Q: S58 stands out on this target, an anti-sigma factor antagonist from a Planctomycetota bacterium. What surrounds it?
Target: MRKFELKTQIVQKTLCARLSSDVDSGNAVILRSELAKAIQNGPPVVLLDLADVRKMDSAGIAVLVEMHDRLKQEGRQMGLINTPETVRGLLELLGVFEIYADMETGLKATKKLQANWQRLHDPTKPVE
Starting nanobody: EVQLVESGGGLVQAGGSLRLSCVASGIDIDLQIMAWYRQPPGNERDWVATIFFHIRKYADSVKGRFTVSRDNAKNTLYLQMNSLEPEDTATYYCWDYFDEIWGQGTLVTVSS

In silico complex, binder last:
């Protein structure tokens, strides 16, 4: 089992988070804790990079669904990038995630949501 | 050992209803991505429905007529099939995605 690692950075006011471990029952608790911390009070868009993820199970995916739903309820979005072929079919079967080919595509696709978020949450401008 | 046992199939007239059951052992279905598939006679196995926590997805051909659900206390997955059509005739299988386990199937025949 590879050691859990979540590497984060802000790119164009977007949280880009890369998973470099298997996402399974053995890591689900720490994944949940680290993702929850990373998204708390963070940017409106989160792009989760799955390039190094070789395996997922139901426990790991449940965490991703939870984070997706939390962000959505806040008017925010989670997108998945660099999805390996080994998990793509499953993620498409669930049909809940926005999936982009790579970071460039994800950033481009989410620009409108980010701009609208800035407008609605700008303390210097009236709401409505 | 993980086992899935489907039941509830049978002969029904068009417009009728059936409820299929899939009893699981060796796993907790509450924690799994579970699905129903069907195989019409002489055809490939087709996806019907998926359930995972609050997520329920359906093939377009059954949407509005079929409902997937579960009873965690009985460790049982259900497929409620309403307004059945002859095209729904198939052997129905439950599927545990990550364990890659199929049940033995239960035959549903819908007559005109």
């Amino acid at each position: 089992m590879r050691k859990f690692e979540l590497k984060t950075q802000i790119v164009q006011k977007t949280l880009c988070a890369r998973l470099s471990s298997d996402v399974d029952s053995g890591n689900a608790v720490i994944l949940r804790s680290e993702l929850a911390k990373a998204i708390q009070n963070g940017p409106p868009v989160v792009l989760l990079d799955l390039a190094d993820v070789r395996k997922m199970d139901s426990a790991g995916i449940a965490v991703l669904v939870e984070m997706h739903d939390r962000l959505k309820q806040e008017g925010r979005q989670m997108g998945l990038i660099n999805t390996p072929e080994t998990v793509r079919g499953l993620l498409e079967l669930l049909g809940v995630f926005e999936i982009y080919a790579d970071m460039e595509t994800g950033l481009k696709a989410t620009k409108k949501l980010q701009a609208n978020w800035q407008r609605l949450h700008d303390p210097t401008k009236p709401v409505e | 050992e993980v086992q899935l046992v489907e039941s509830g199939g049978g002969l029904v007239q068009a417009g009728g209803s059936l409820r299929l059951s899939c009893v699981a052992s060796g796993i907790d279905i509450d924690l799994q991505i579970m699905a129903w598939y069907r195989q019409p006679p002489g055809n490939e196995r087709d996806w019907v429905a998926t359930i995972f926590f609050h997520i329920r997805k359906y093939a377009d051909s059954v949407k509005g007529r079929f409902t997937v659900s579960r009873d965690n206390a009985k460790n049982t997955l259900y497929l409620q099939m309403n307004s059945l059509e002859p095209e729904d005739t198939a052997t129905y299988y439950c599927w545990d995605y990550f364990d890659e386990i199929w049940g033995q199937g239960t035959l549903v025949t819908v007559s005109s």

A: In this protein family, a conserved serine at this point is typically the phosphorylation switch. Here S58 begins a helix that offers I61, A62 and V65, with D69 further along. A second helix adds L90, E92, L93 and L94, and M56, D57, G95 and V96 lie in loops. The site is therefore mostly greasy, with a few acidic spots. Every structure and every binding effect discussed here is a computer prediction, not a measurement. The starting nanobody, the first reference, has no reliably modelled placement on the target.

Q: First trial: I33T, in the binder's CDR1. Would you expect it to destabilise the binder–target complex?

A: Yes, the complex is predicted to be destabilised, so I33 stays. Neither version has a dependable placement, so contacts cannot explain the loss. A tentative inference is that threonine, being more polar than isoleucine, suits a greasy surface less well.

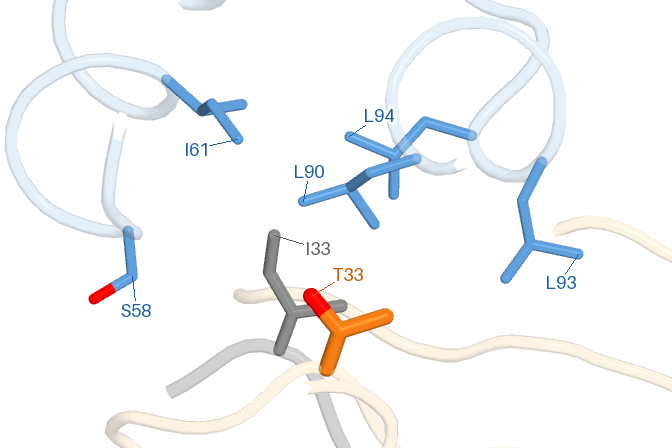
I33T in close-up, with the old side chain gray, the new one orange, and target residues S58, I61, L90, L93 and L94 blue. Dashes in these pictures mark polar contacts in a single prediction; a bond that most other predictions lack is treated as absent in the text.

Q: Next trial: L31E, also in CDR1. Would swapping the reference for this variant improve the hit?

A: Yes, a large predicted improvement, and E31 is carried forward. The model now places the binder with some confidence, whereas L31 had no trustworthy contacts. Yet E31 only grazes the target's S58, so its contacts don't account for the gain. Perhaps a charged side chain simply suits this watery edge better than a greasy leucine.

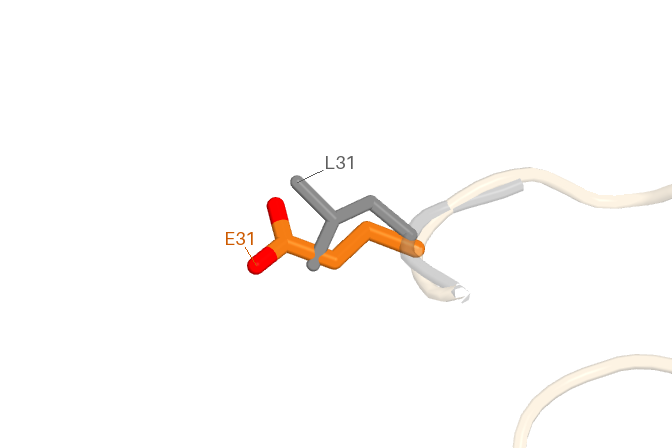
L31E in close-up, where no target residue is close enough to be drawn.

Q: The next trial joins two CDR3 substitutions, Y97V+F98W. What's the likely effect?

A: Likely a large loss in binding, by prediction, so both are dropped. In the reference, Y97 rests against the target's L90, while F98 reaches M56, D57, S58, I61, V87 and L90. With V97 and W98, neither position keeps a dependable contact. Tryptophan's extra bulk may not fit where F98 sits, but the pair alone cannot divide the blame.

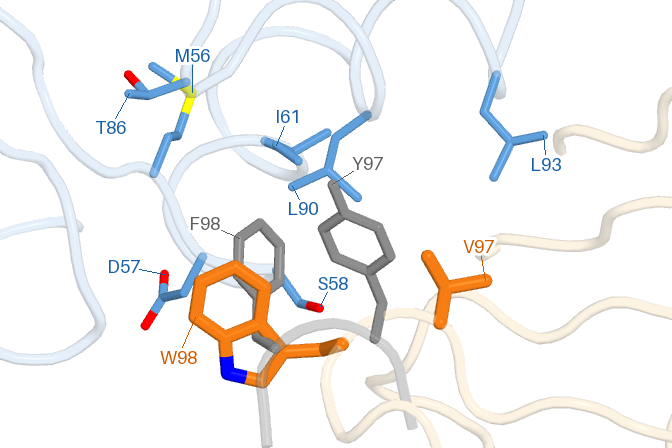
Y97V+F98W in close-up, with target residues including M56, D57, S58, I61 and L90.

Q: Now Y97V by itself. Were designers to choose it, would the binder hold the target more firmly?

A: No, less firmly, according to the prediction, and Y97 stays. V97 still meets the target's L90; I33 gains L94 and F52 gains V65, while F98 loses V87. Valine offers a smaller surface than tyrosine's aromatic ring, a plausible reason for the loss. Since this loss is milder than the pair's, F98W probably did harm of its own.

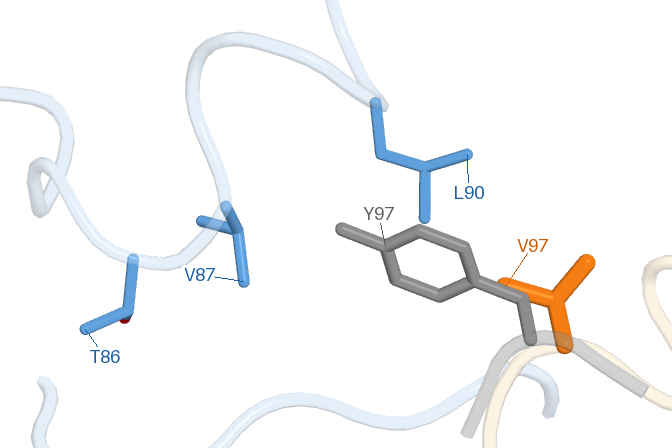
Y97V in close-up, with target residues T86, V87 and L90.

Q: Next, E31L+F98I, spanning CDR1 and CDR3. Would you expect this to destabilise the complex?

A: Yes, the complex is predicted to be strongly destabilised, and the reference stands. E31's slight touch on S58 goes, as do all of F98's contacts, from M56 to L90, with no reliable replacements. E31L restores the starting residue, already predicted to be far weaker, so it could explain the fall alone. What F98I adds cannot be told.

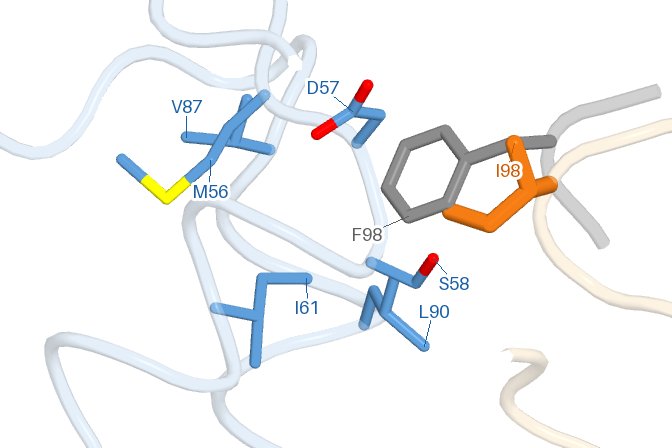
E31L+F98I, showing position 98 in close-up with target residues including M56, D57, S58, I61 and L90.

Q: And I33L+F98M, again in CDR1 and CDR3. Would this variant be a better hit than the reference?

A: No, a large predicted setback; neither substitution is kept. I33 lies on the target's L90, and its backbone hydrogen-bonds to S58. L33 meets L90 and L94 but lacks that bond. M98 keeps only D57 of F98's six partners. Methionine's flexible, non-aromatic chain may replace a phenyl ring poorly, though the two changes aren't separated.

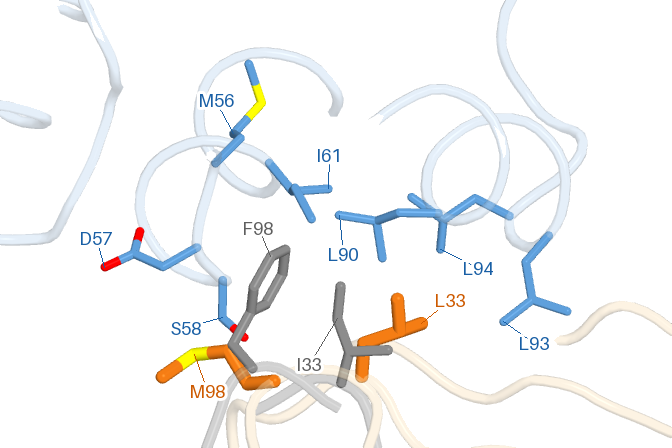
I33L+F98M in close-up, with target residues including D57, S58, L90 and L94.

Q: Moving to CDR2: F52H. What's its likely effect?

A: Likely a large loss in binding, as modelled, so F52 remains. F52 lies over the target's S58, I61, A62 and L94; H52 has no dependable contacts. Histidine is aromatic too, but more polar, which probably suits this greasy patch poorly.

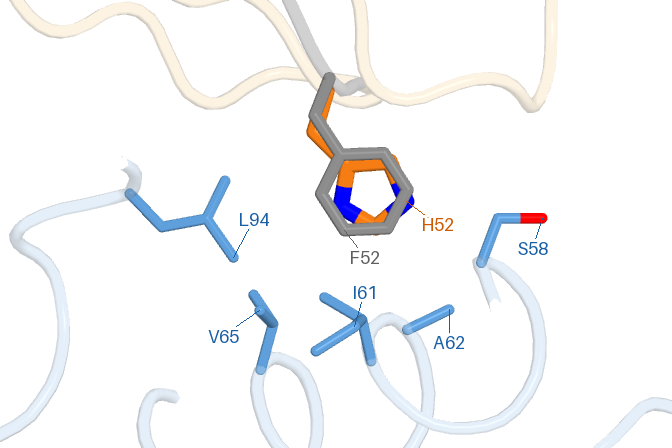
F52H in close-up, with target residues S58, I61, A62, V65 and L94.

Q: Then F52M, a nonpolar choice at the same position. Would the binder hold on more firmly with it?

A: No, far less firmly, by prediction, and F52 stays again. The contacts with S58, I61, A62 and L94 are no longer reliably seen. Being greasy is apparently not enough here; methionine lacks the broad, rigid ring of phenylalanine, which may be what matters.

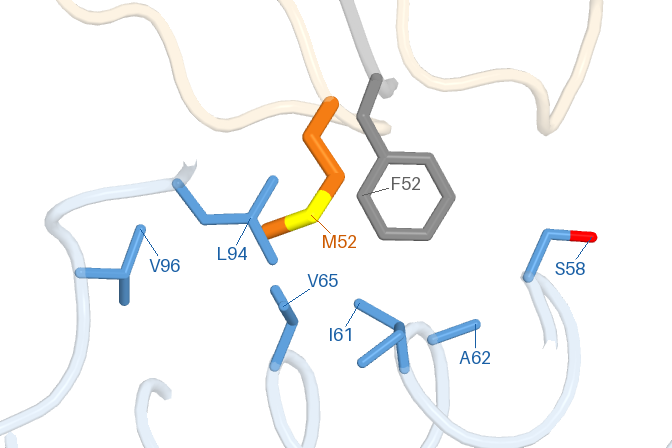
F52M in close-up, with target residues including S58, I61, A62 and L94.

Q: Next, I55V+Y97F, in CDR2 and CDR3. Would you expect the complex to be destabilised?

A: Yes, strongly, according to the prediction, so I55 and Y97 both remain. I55 touches the target's V65 and V96, and Y97 touches L90; neither replacement has a trustworthy contact. I55V trims a little greasy surface and Y97F removes a hydroxyl. Both are small changes, and nothing here shows which one matters.

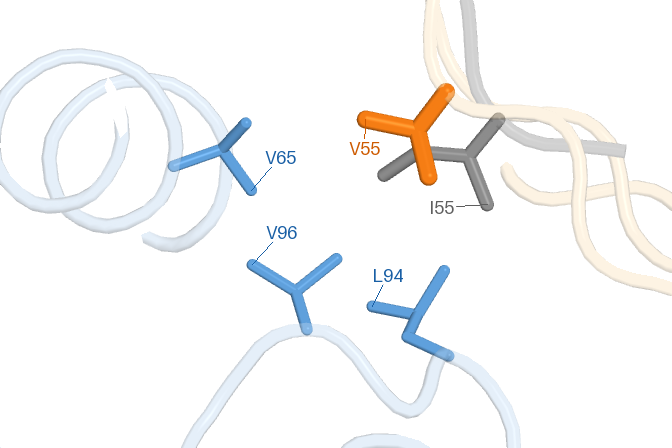
I55V+Y97F, showing position 55 in close-up with target residues V65, L94 and V96.

Q: Y97D, back in CDR3: would swapping it in improve the hit?

A: No, a large predicted setback, and Y97 is retained. Its contact with the target's L90 disappears, along with any reliable placement. Aspartate puts a negative charge where a mostly greasy aromatic ring met leucine, a likely mismatch.

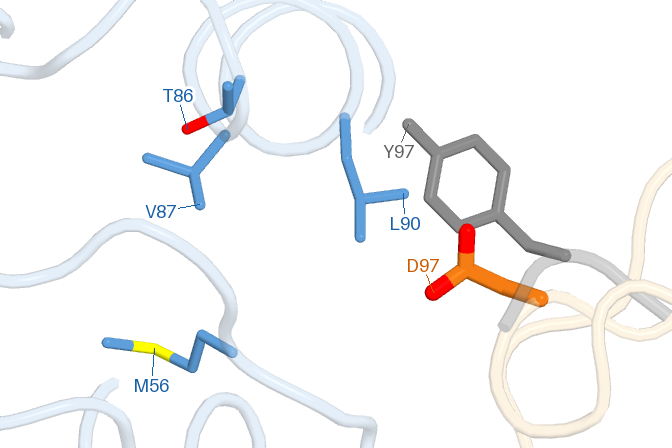
Y97D in close-up, with target residues M56, T86, V87 and L90.

Q: K57N, at the far end of CDR2. What's the likely effect?

A: Likely a gain in binding, by prediction, so N57 joins E31 in the reference. K57 lies along the target's L94. N57 keeps that contact, and its side chain also hydrogen-bonds to the backbone of L93. Around it, I33 gains L94, while T50 and Y97 gain L93; I33's backbone bond to S58 and F98's contact with V87 are lost. The short, polar asparagine seems well suited to bonding with exposed backbone.

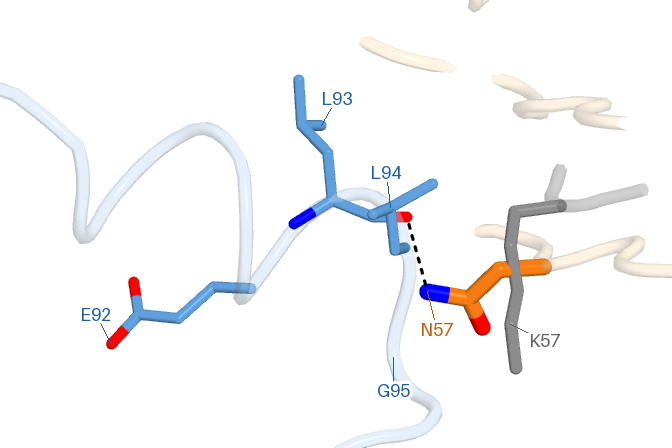
K57N in close-up, with target residues E92, L93, L94 and G95.

Q: F52W enlarges the aromatic ring in CDR2. Would it make the binder hold more firmly?

A: No, less firmly, in the prediction, and F52 stays. W52 still covers the target's S58, I61, A62 and L94. Elsewhere, H54 loses its hydrogen bond to D69 and F98 loses I61. The larger ring may crowd its neighbours out of their best positions.

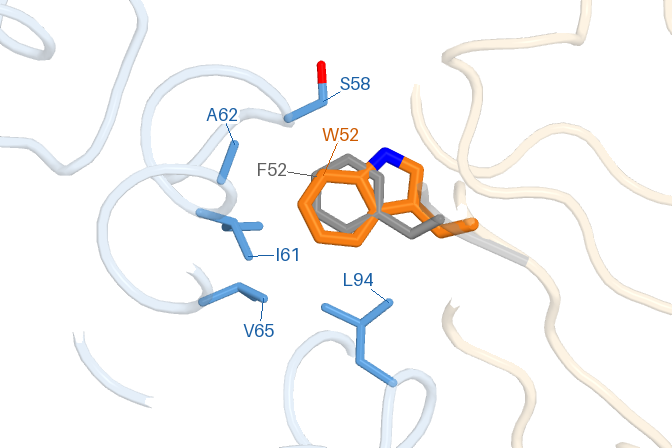
F52W in close-up, with target residues S58, I61, A62, V65 and L94.

Q: Q32Y, in CDR1. Would you expect it to destabilise the complex?

A: Yes, the complex is predicted to be destabilised, so Q32 is kept. Both Q32 and Y32 make only marginal contact with the target's S58, and the one listed change is F98 losing I61. That hardly explains the result; tyrosine's added bulk may disturb the loop.

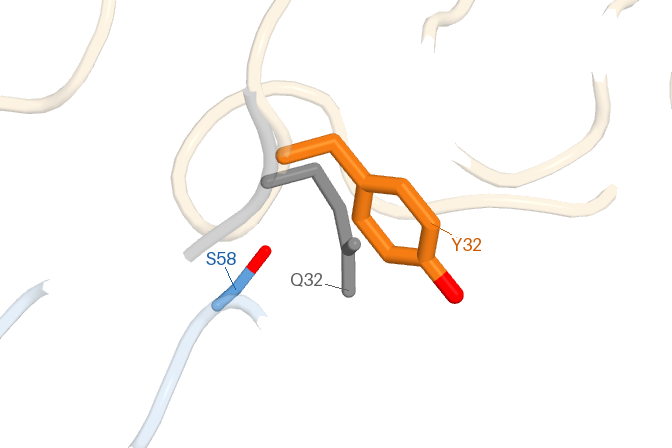
Q32Y in close-up, with target residue S58.

Q: F52L: would this variant be a better hit than the reference?

A: No, a predicted setback, and F52 remains. L52 keeps the target's I61 and L94 but gives up S58 and A62. F53 picks up S58, while F98 loses both S58 and I61. Leucine is greasy but smaller than phenylalanine, so it probably covers less of the helix.

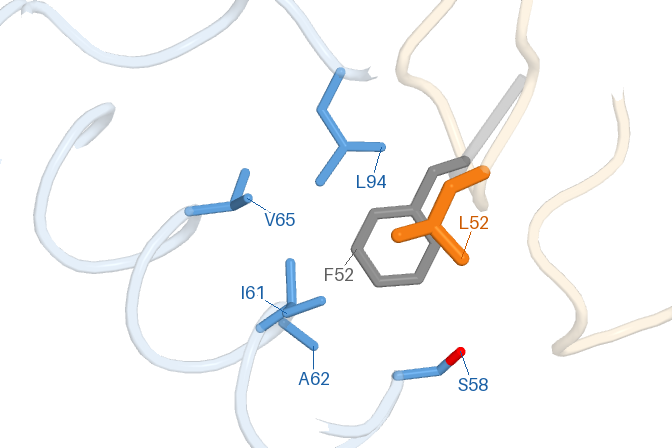
F52L in close-up, with target residues S58, I61, A62, V65 and L94.

Q: I33V+I55V, one substitution in CDR1 and one in CDR2. What's the likely effect?

A: Likely a gain in binding, as predicted, and both valines enter the reference. V33 keeps I33's contacts with the target's L90 and L94. V55 keeps V96 but exchanges V65 for L94. These contacts barely differ, so they don't explain the gain. Slightly slimmer side chains may settle better here, but neither valine can be credited separately.

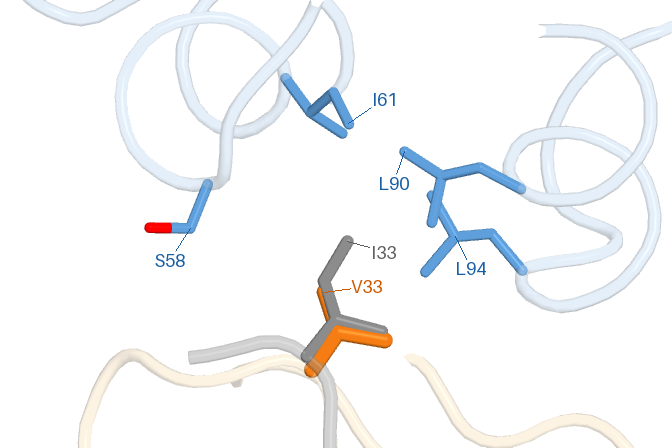
I33V+I55V, showing position 33 in close-up with target residues S58, I61, L90 and L94.

Q: And F52T, in CDR2. Would the binder hold the target more firmly?

A: No, far less firmly, by prediction, so F52 stays. In this reference it covers S58, I61, A62, V65 and L94; T52 has no reliable contact with any of them. Threonine is small and partly polar, so it likely leaves this greasy surface poorly covered.

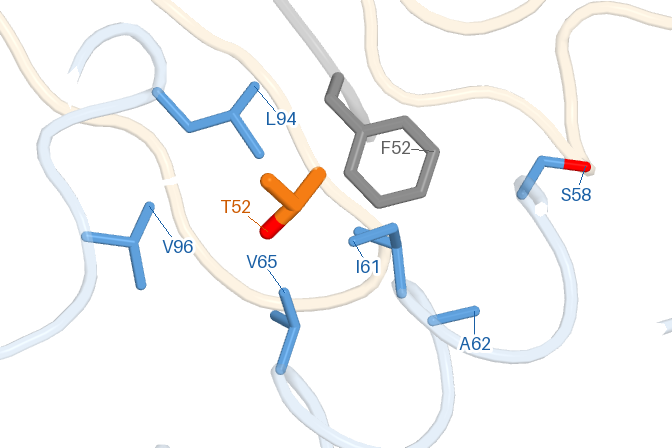
F52T in close-up, with target residues including S58, I61, A62, V65 and L94.

Q: Which design ends up as the overall best?

A: The one carrying L31E, K57N, I33V and I55V, predicted to be far better than the start, though its modelled interface earns only moderate confidence.
Final nanobody: EVQLVESGGGLVQAGGSLRLSCVASGIDIDEQVMAWYRQPPGNERDWVATIFFHVRNYADSVKGRFTVSRDNAKNTLYLQMNSLEPEDTATYYCWDYFDEIWGQGTLVTVSS

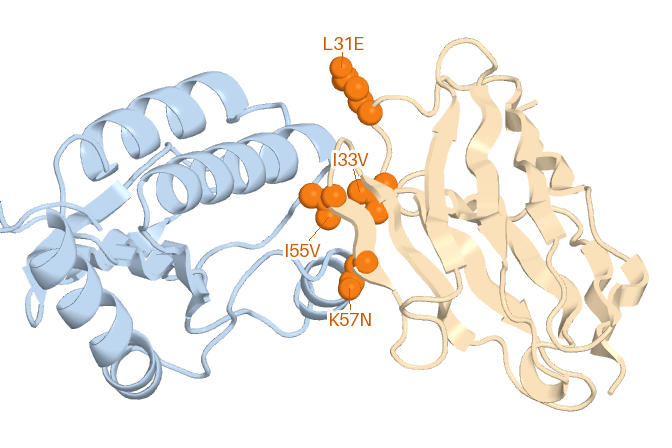
The whole final complex, with the target pale blue, the binder pale orange, and the side chains changed from the start as orange spheres.

Q: What does this target want from a binder?

A: The predictions favour a phenylalanine at position 52, covering S58, I61, A62, V65 and L94. Histidine, methionine, leucine, tryptophan and threonine all fare worse there. F98 spans M56, D57, S58, I61 and L90; every replacement tried came with another substitution, but keeping the phenyl ring looks safest. Y97 lies on L90 and L93: valine weakens it and aspartate is much worse, while phenylalanine was tried only alongside I55V.

Around these aromatics, small greasy residues suit positions 33 and 55, with valine at both favoured as a pair. Polar groups help where they find a partner: N57 bonds to the backbone of E92 and L93, T50 to that of L93, and H54 to D69. At the edge, E31 is strongly favoured over leucine for reasons the contacts don't show, and Q32 is better than tyrosine. Above all, avoid polar or charged side chains against the leucines and the S58 helix, and don't assume that a bigger ring grips better.